# Reshaping a nanobody against a Janthinobacterium DRBM domain

A loop proline, preceded by a run of glycines, marks this site on a DRBM domain-containing protein from an unclassified Janthinobacterium. Every structure and outcome here comes from a model's prediction, not from an experiment.

Target sequence: MSSSNYKYRSLQIEVSLSSYGRGWLAEYSIGGGPFQRCDGRPHRNQELAMNEGKSAAQARVDSMLALTPPLSV

Starting nanobody: QVQLVESGGGLVQAGGSLRLSCAASGSIYGLLFTGWYRQAPGKERELVAAIYIDGITNYADSVKGRFTISRDNAKNTVYLQMNSLKPEDTAVYYCNFIRIDRRTRSIDLIAYWGKGTPVTVSS

Predicted complex (target, then binder):
Amino acid sequence: MSSSNYKYRSLQIEVSLSSYGRGWLAEYSIGGGPFQRCDGRPHRNQELAMNEGKSAAQARVDSMLALTPPLSV
Amino acid sequence: QVQLVESGGGLVQAGGSLRLSCAASGSIYGLLFTGWYRQAPGKERELVAAIYIDGITNYADSVKGRFTISRDNAKNTVYLQMNSLKPEDTAVYYCNFIRIDRRTRSIDLIAYWGKGTPVTVSS
């Protein structure tokens, strides 16, 4: 099983790959929370699956931060 | 500062239902996700159900179709409706809130955990 762990906009992202048939599926975790599966079809190689997982996680972080107001005075 | 108050646990017969509640006291903003975990004797704590700030939910496979998580953002309360309970659902159930604390240049994650509420499902 392959995984990547990094920060995007200060939130921890973990992307984990699993084999599925002849392809790869990505799941991701944001901020140490539960993993989410990407909605796409399995990718033929790991790099494509990893890139999809990272892209999905980062897009979702952007949406979540837009819902989270910054601390104000 | 913020305390989580759990309620609704107890003893129930197999096939029965329980509704767990977890309310946050005090002001809390920027919830990334809220959810329920459980820990049975001799086992690791496992995710049961969670709901992210964007409304997307996650369920453990063992509870899908039987448990429903919901959240009342106005009350900072998360609920777990547990139906068709089985003896293997016996555990201490913990609620968890993860808050994003946004600052000028950084984001911190602050976790709040309840004390746990025991659930026992008898056969």

Numbering runs sequentially along each chain, without an antibody scheme. Swaps are always in the binder, and each variant is built on and compared with the incumbent, the best design so far.

## A50->F + Y52->F + N58->V

In CDR2, A50 grazes target P34, Y52 hydrogen-bonds to that proline's backbone, and N58 bonds to target F35 and Q36. These swaps would impair recognition of the target. True?

Result: Not true; predicted recognition improves, and this becomes the incumbent. All three new side chains rest against P34. Nonpolar cover for the proline ring probably outweighs the lost hydrogen bonds, though no single swap can be credited.

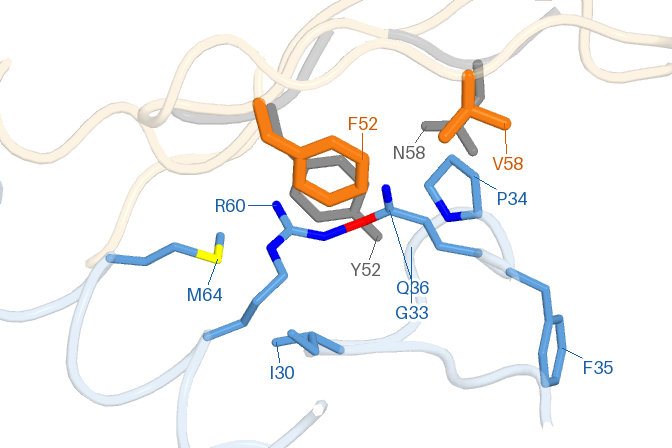
Y52->F and N58->V near target P34, Q36 and M64, with old side chains gray, new ones orange and target residues blue. These views use one predicted model apiece and draw its polar contacts as dashes; only those that persist from model to model count as bonds in the text.

## I98->V + A111->D

Neither CDR3 residue keeps contact with the target. Is this variant predicted to strengthen or weaken binding?

Result: Predicted to strengthen it, so both swaps stay. The new residues also stand clear of the target, while binder Y29 gains target L71. The contacts do not readily explain the improvement.

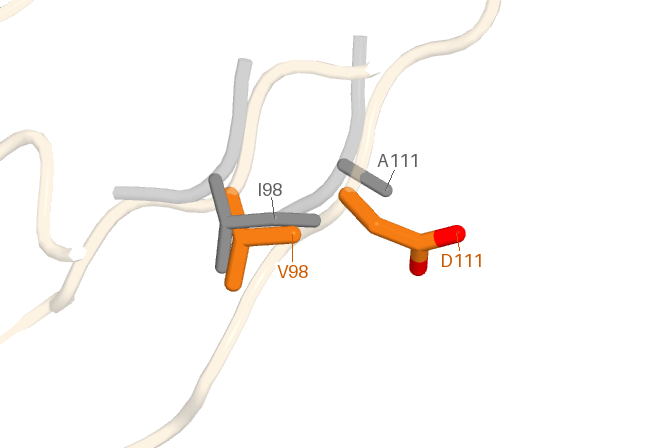
I98->V and A111->D, with no target residue close enough to draw.

## F33->N + F50->Y + D54->Q

F33 in CDR1 covers target G31, G33 and P34, F50 meets P34, and D54 forms a salt bridge with target R60. What is the expected binding outcome?

Result: Probably greatly diminished binding; the incumbent stays. No reliable pose emerges. Adding polarity around the proline while removing the charge that pairs with R60 plausibly undermines both contacts.

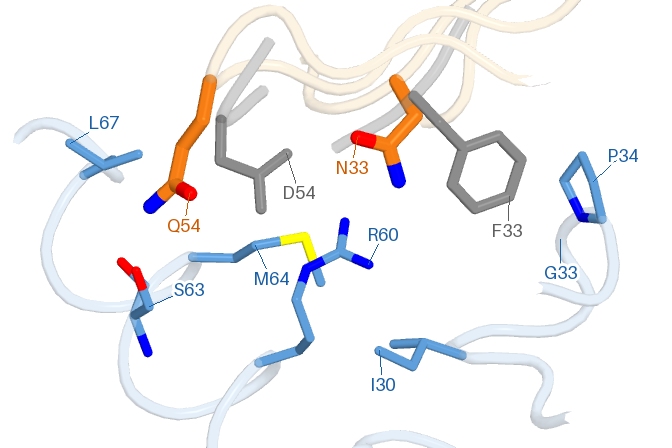
F33->N and D54->Q, laid onto the earlier pose, near target G33, P34 and R60.

## Y29->F + F52->Y + I107->G

Y29 in CDR1 touches target L71, F52 lies against target P34 and M64, and I107 in CDR3 meets target S10 and L65. How should this variant rank against the incumbent?

Result: Below it in predicted binding. F29 loses contact, G107 only brushes S10, and Y52 trades packing against P34 for a backbone hydrogen bond. Reduced nonpolar contact is a likely cause.

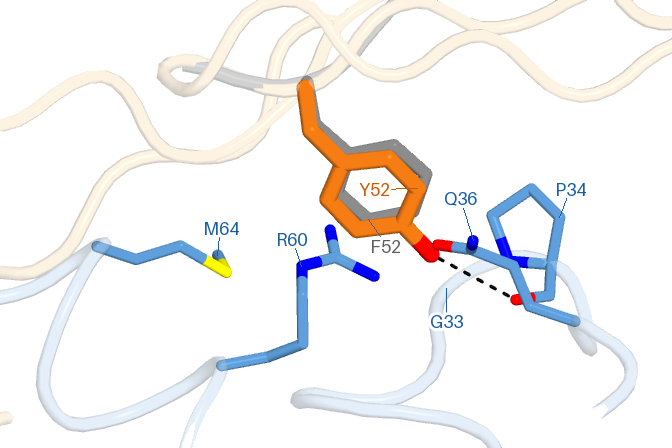
F52->Y near target P34, R60 and M64.

## G30->W + R102->Y + R103->W

G30 in CDR1 skims target T68. In CDR3, R102 bonds to the target's L65 backbone near the like-charged R9, and R103 touches target L71. These swaps would impair recognition. True?

Result: Not true; predicted recognition holds about steady, and the incumbent remains. W30 and Y102 pack and hydrogen-bond along the target's tail, but W103 and binder Y29 lose L71. Gains and losses may cancel.

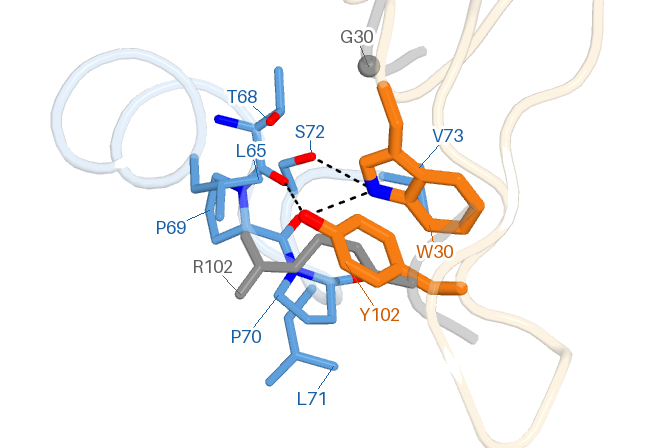
R102->Y and G30->W beside target T68, P69, P70 and S72.

## F50->A + V98->I + I107->T

F50 rests against target P34, V98 is off the interface, and I107 meets target S10 and L65. Is binding predicted to strengthen or weaken?

Result: Predicted to weaken, so the swaps are dropped. A50 hardly reaches the proline, and T107 shifts to target L11. Smaller side chains at 50 and 107 probably fill the interface less well.

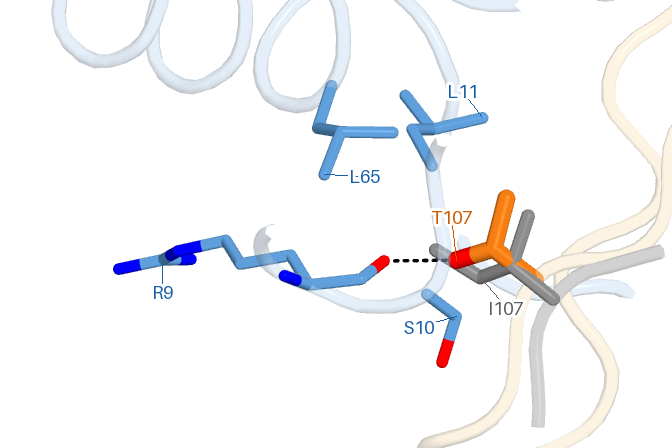
I107->T near target S10, L11 and L65.

## G30->V + I53->Y + R103->Y

G30 grazes target T68, I53 in CDR2 sits against the helical target residues M64 and L67, and R103 touches target L71. What is the expected binding outcome?

Result: Probably much poorer binding; nothing is kept. V30 meets T68 and Y103 keeps L71, while Y53 bonds to the L67 backbone but leaves M64. The ring may fit the helix badly, though the contacts hardly explain so large a drop.

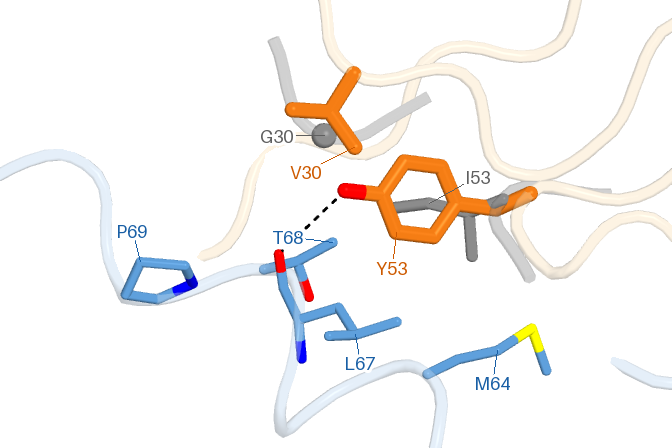
I53->Y and G30->V near target M64, L67 and T68.

## F50->A + F52->Y + R102->G

F50 and F52 flank target P34, while R102 bonds to the target's L65 backbone and touches T68. Where should this variant rank?

Result: Far below the incumbent in predicted binding. A50 and Y52 still reach the proline, but G102 merely brushes target L71. Losing the long side chain's hold on the helix end probably compounds the reversal of two earlier swaps.

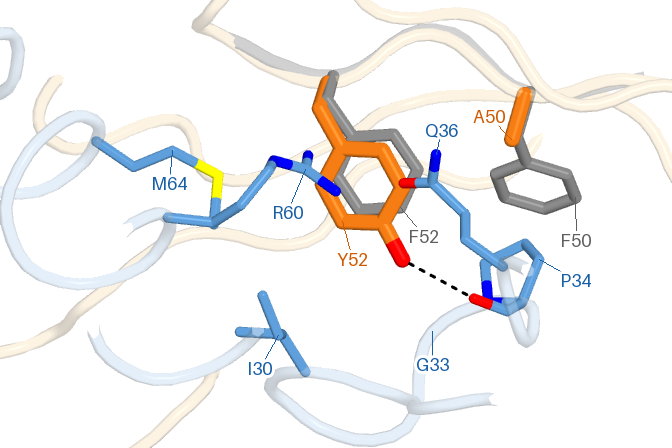
F52->Y and F50->A around target P34.

## R103->Y

R103 lies against L71 in the target's tail. This swap would impair recognition. True?

Result: Not true; predicted recognition is about the same, and the incumbent stands. Y103 makes only glancing contact with L71, suggesting that neither the charge nor the ring contributes much in this setting.

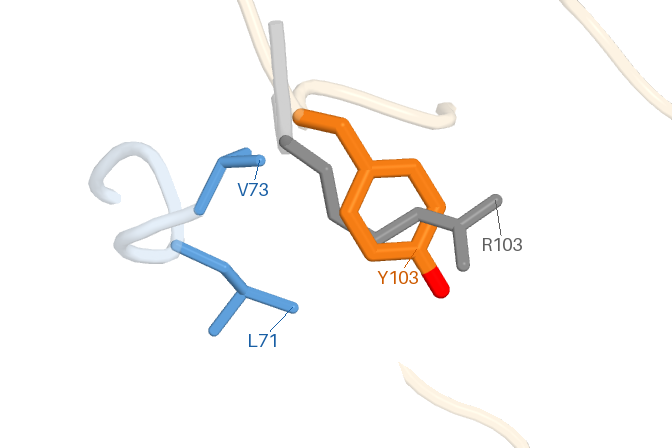
R103->Y near target L71 and V73.

## I53->R + R103->Y

I53 contacts target M64 and L67, and R103 contacts target L71. Is the pair predicted to strengthen or weaken binding?

Result: Predicted to weaken it, and it is discarded. R53 keeps M64 and bonds to the L67 backbone but no longer packs against that residue, while binder R102 loses its bond to target L65. Since Y103 alone is neutral, R53 or the pairing seems unfavorable in this background.

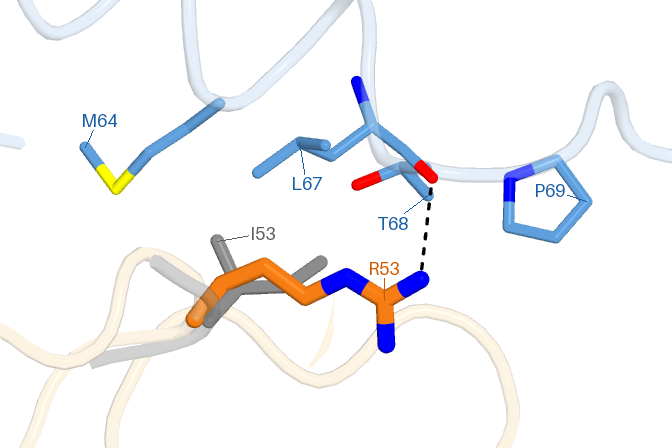
I53->R beside target M64, L67 and T68.

## I100->V + L109->Y

In CDR3, I100 lightly touches target L65 and T68, and L109 nestles against target L11 and G31. What is the expected binding outcome?

Result: Probably diminished binding, leaving the incumbent in place. V100 sits closer to its partners, but Y109 exchanges G31 for target S10, and binder I107 loses S10. The larger ring may crowd its neighbor.

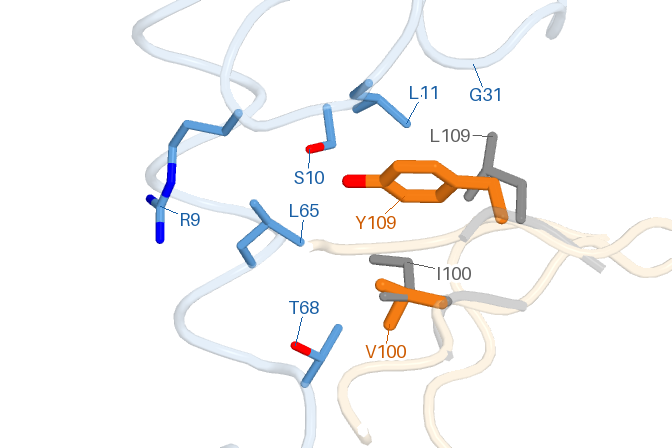
L109->Y and I100->V near target S10, L11, G31 and L65.

## L32->V

L32 in CDR1 leans on target M64. How should this variant rank?

Result: Below the incumbent in predicted binding. V32 still touches M64, but binder F52 and D54 lose it. Leucine's extra reach seems to help seat the cluster around this methionine.

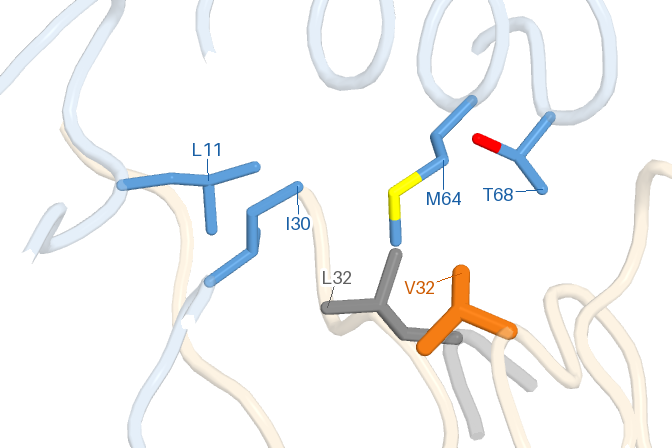
L32->V near target L11, I30 and M64.

## G30->E + L32->D + L109->N

G30 skims target T68, L32 touches target M64, and L109 meets target L11 and G31. These swaps would impair recognition. True?

Result: True, predicted recognition is severely impaired, and the swaps are dropped. The model cannot place the binder with confidence. Burying charged and polar groups against methionine and leucine would likely cost favorable contacts with water.

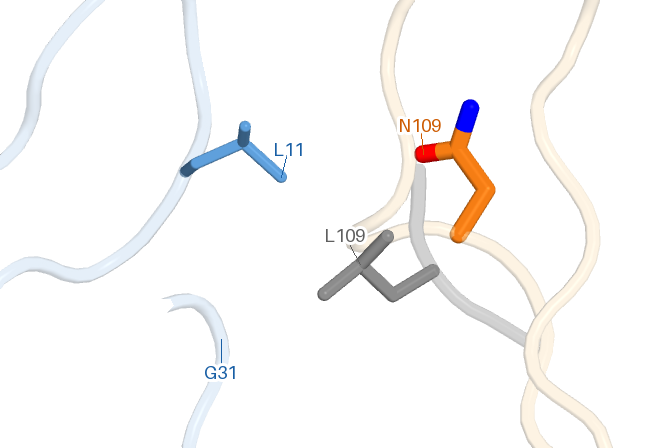
L109->N near target L11 and G31.

## F50->I + I53->R + I110->Y

F50 touches target P34, I53 meets target M64 and L67, and I110 in CDR3 has no lasting contact. Is binding predicted to strengthen or weaken?

Result: Predicted to strengthen, giving a new incumbent. I50 keeps P34, and Y110 stays off the target. R53 now packs against both M64 and L67 and bonds to the L67 backbone and target T68, while binder R102 gains a backbone bond to target L71. Given its earlier showing, arginine at 53 probably depends on its companions.

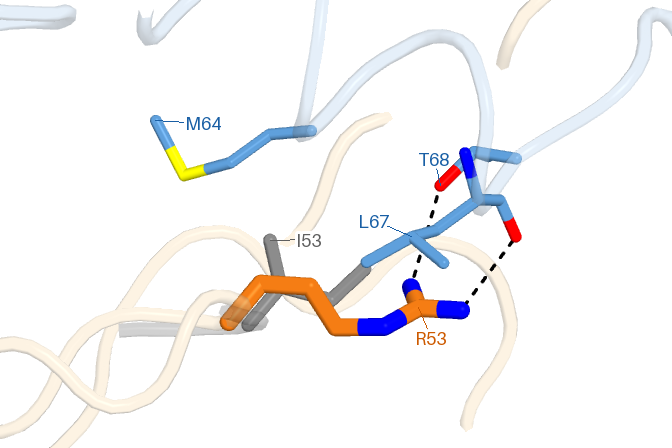
I53->R against target M64, L67 and T68.

## R103->Y

In the new incumbent, R103 still touches target L71. What is the expected binding outcome of this swap now?

Result: Probably improved binding, and the swap is carried forward. Y103 rests against L71, binder D101 joins it, and binder I107 gains target L11. The previously neutral ring may benefit from the tail now being held by R102's backbone.

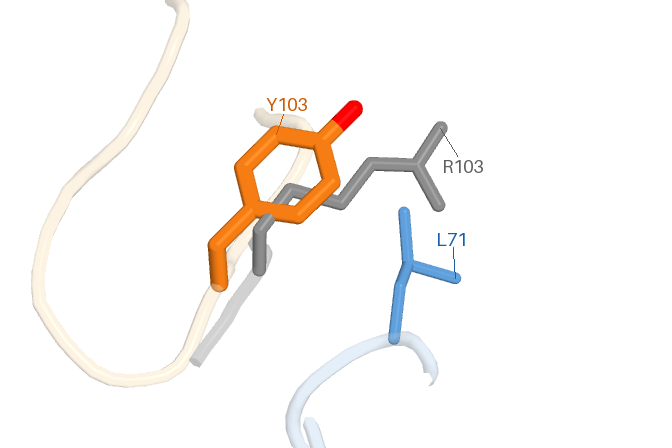
R103->Y beside target L71.

## Y29->F + R102->G + I107->R

Y29 bonds to the target's P69 backbone, R102 bonds to the target backbone at L65, T68 and L71, and I107 meets target S10, L11 and L65. How should this variant rank?

Result: Far below the incumbent in predicted binding, with no dependable pose. The swaps remove groups that bond to the tail and bring a charge to a leucine patch; any of these could contribute.

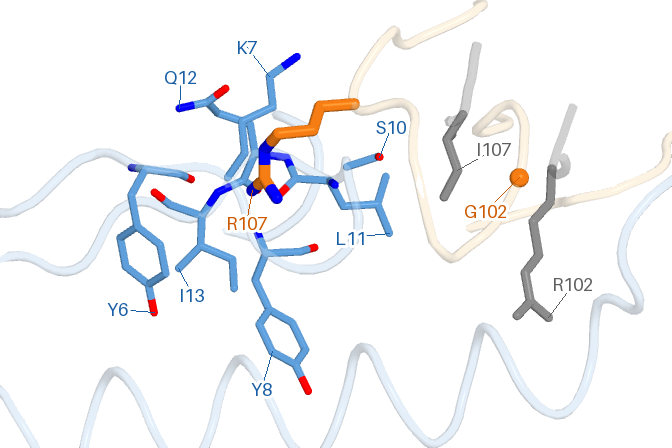
I107->R and R102->G, laid onto the earlier pose, near target Y8, S10 and L11.

## What does this target want from a binder?

The best design carries A50->I + Y52->F + I53->R + N58->V + I98->V + R103->Y + I110->Y + A111->D. It is predicted to bind far better than the start, with a confidently modelled interface.

Final nanobody: QVQLVESGGGLVQAGGSLRLSCAASGSIYGLLFTGWYRQAPGKERELVAIIFRDGITVYADSVKGRFTISRDNAKNTVYLQMNSLKPEDTAVYYCNFVRIDRYTRSIDLYDYWGKGTPVTVSS

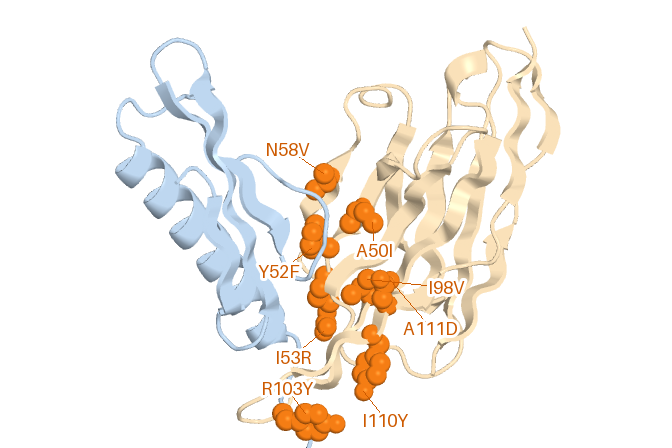
The final complex, target pale blue and binder pale orange, with side chains that differ from the start as orange spheres.

The predictions favor a nonpolar cradle for target P34, formed by binder L47, I50, F52 and V58, with F33 over the neighboring glycines. Binder L32 supports the cluster at target M64, D54 pairs with target R60, and I107 and L109 cover the surface around target L11 and G31.

Along the target's helix end and tail, they favor long or aromatic side chains that combine packing with hydrogen bonds, as binder Y29, R53 and R102 do, with Y103 against target L71. The value of R53 and Y103 depends on the surrounding design.

The predictions argue against shortening binder L32. They also disfavor alanine at 50, tyrosine at 52, glycine at 102, replacing I107, and polar residues at 32, 33 or 109, although those lessons come from combined swaps. Extra contacts alone do not guarantee better predicted binding.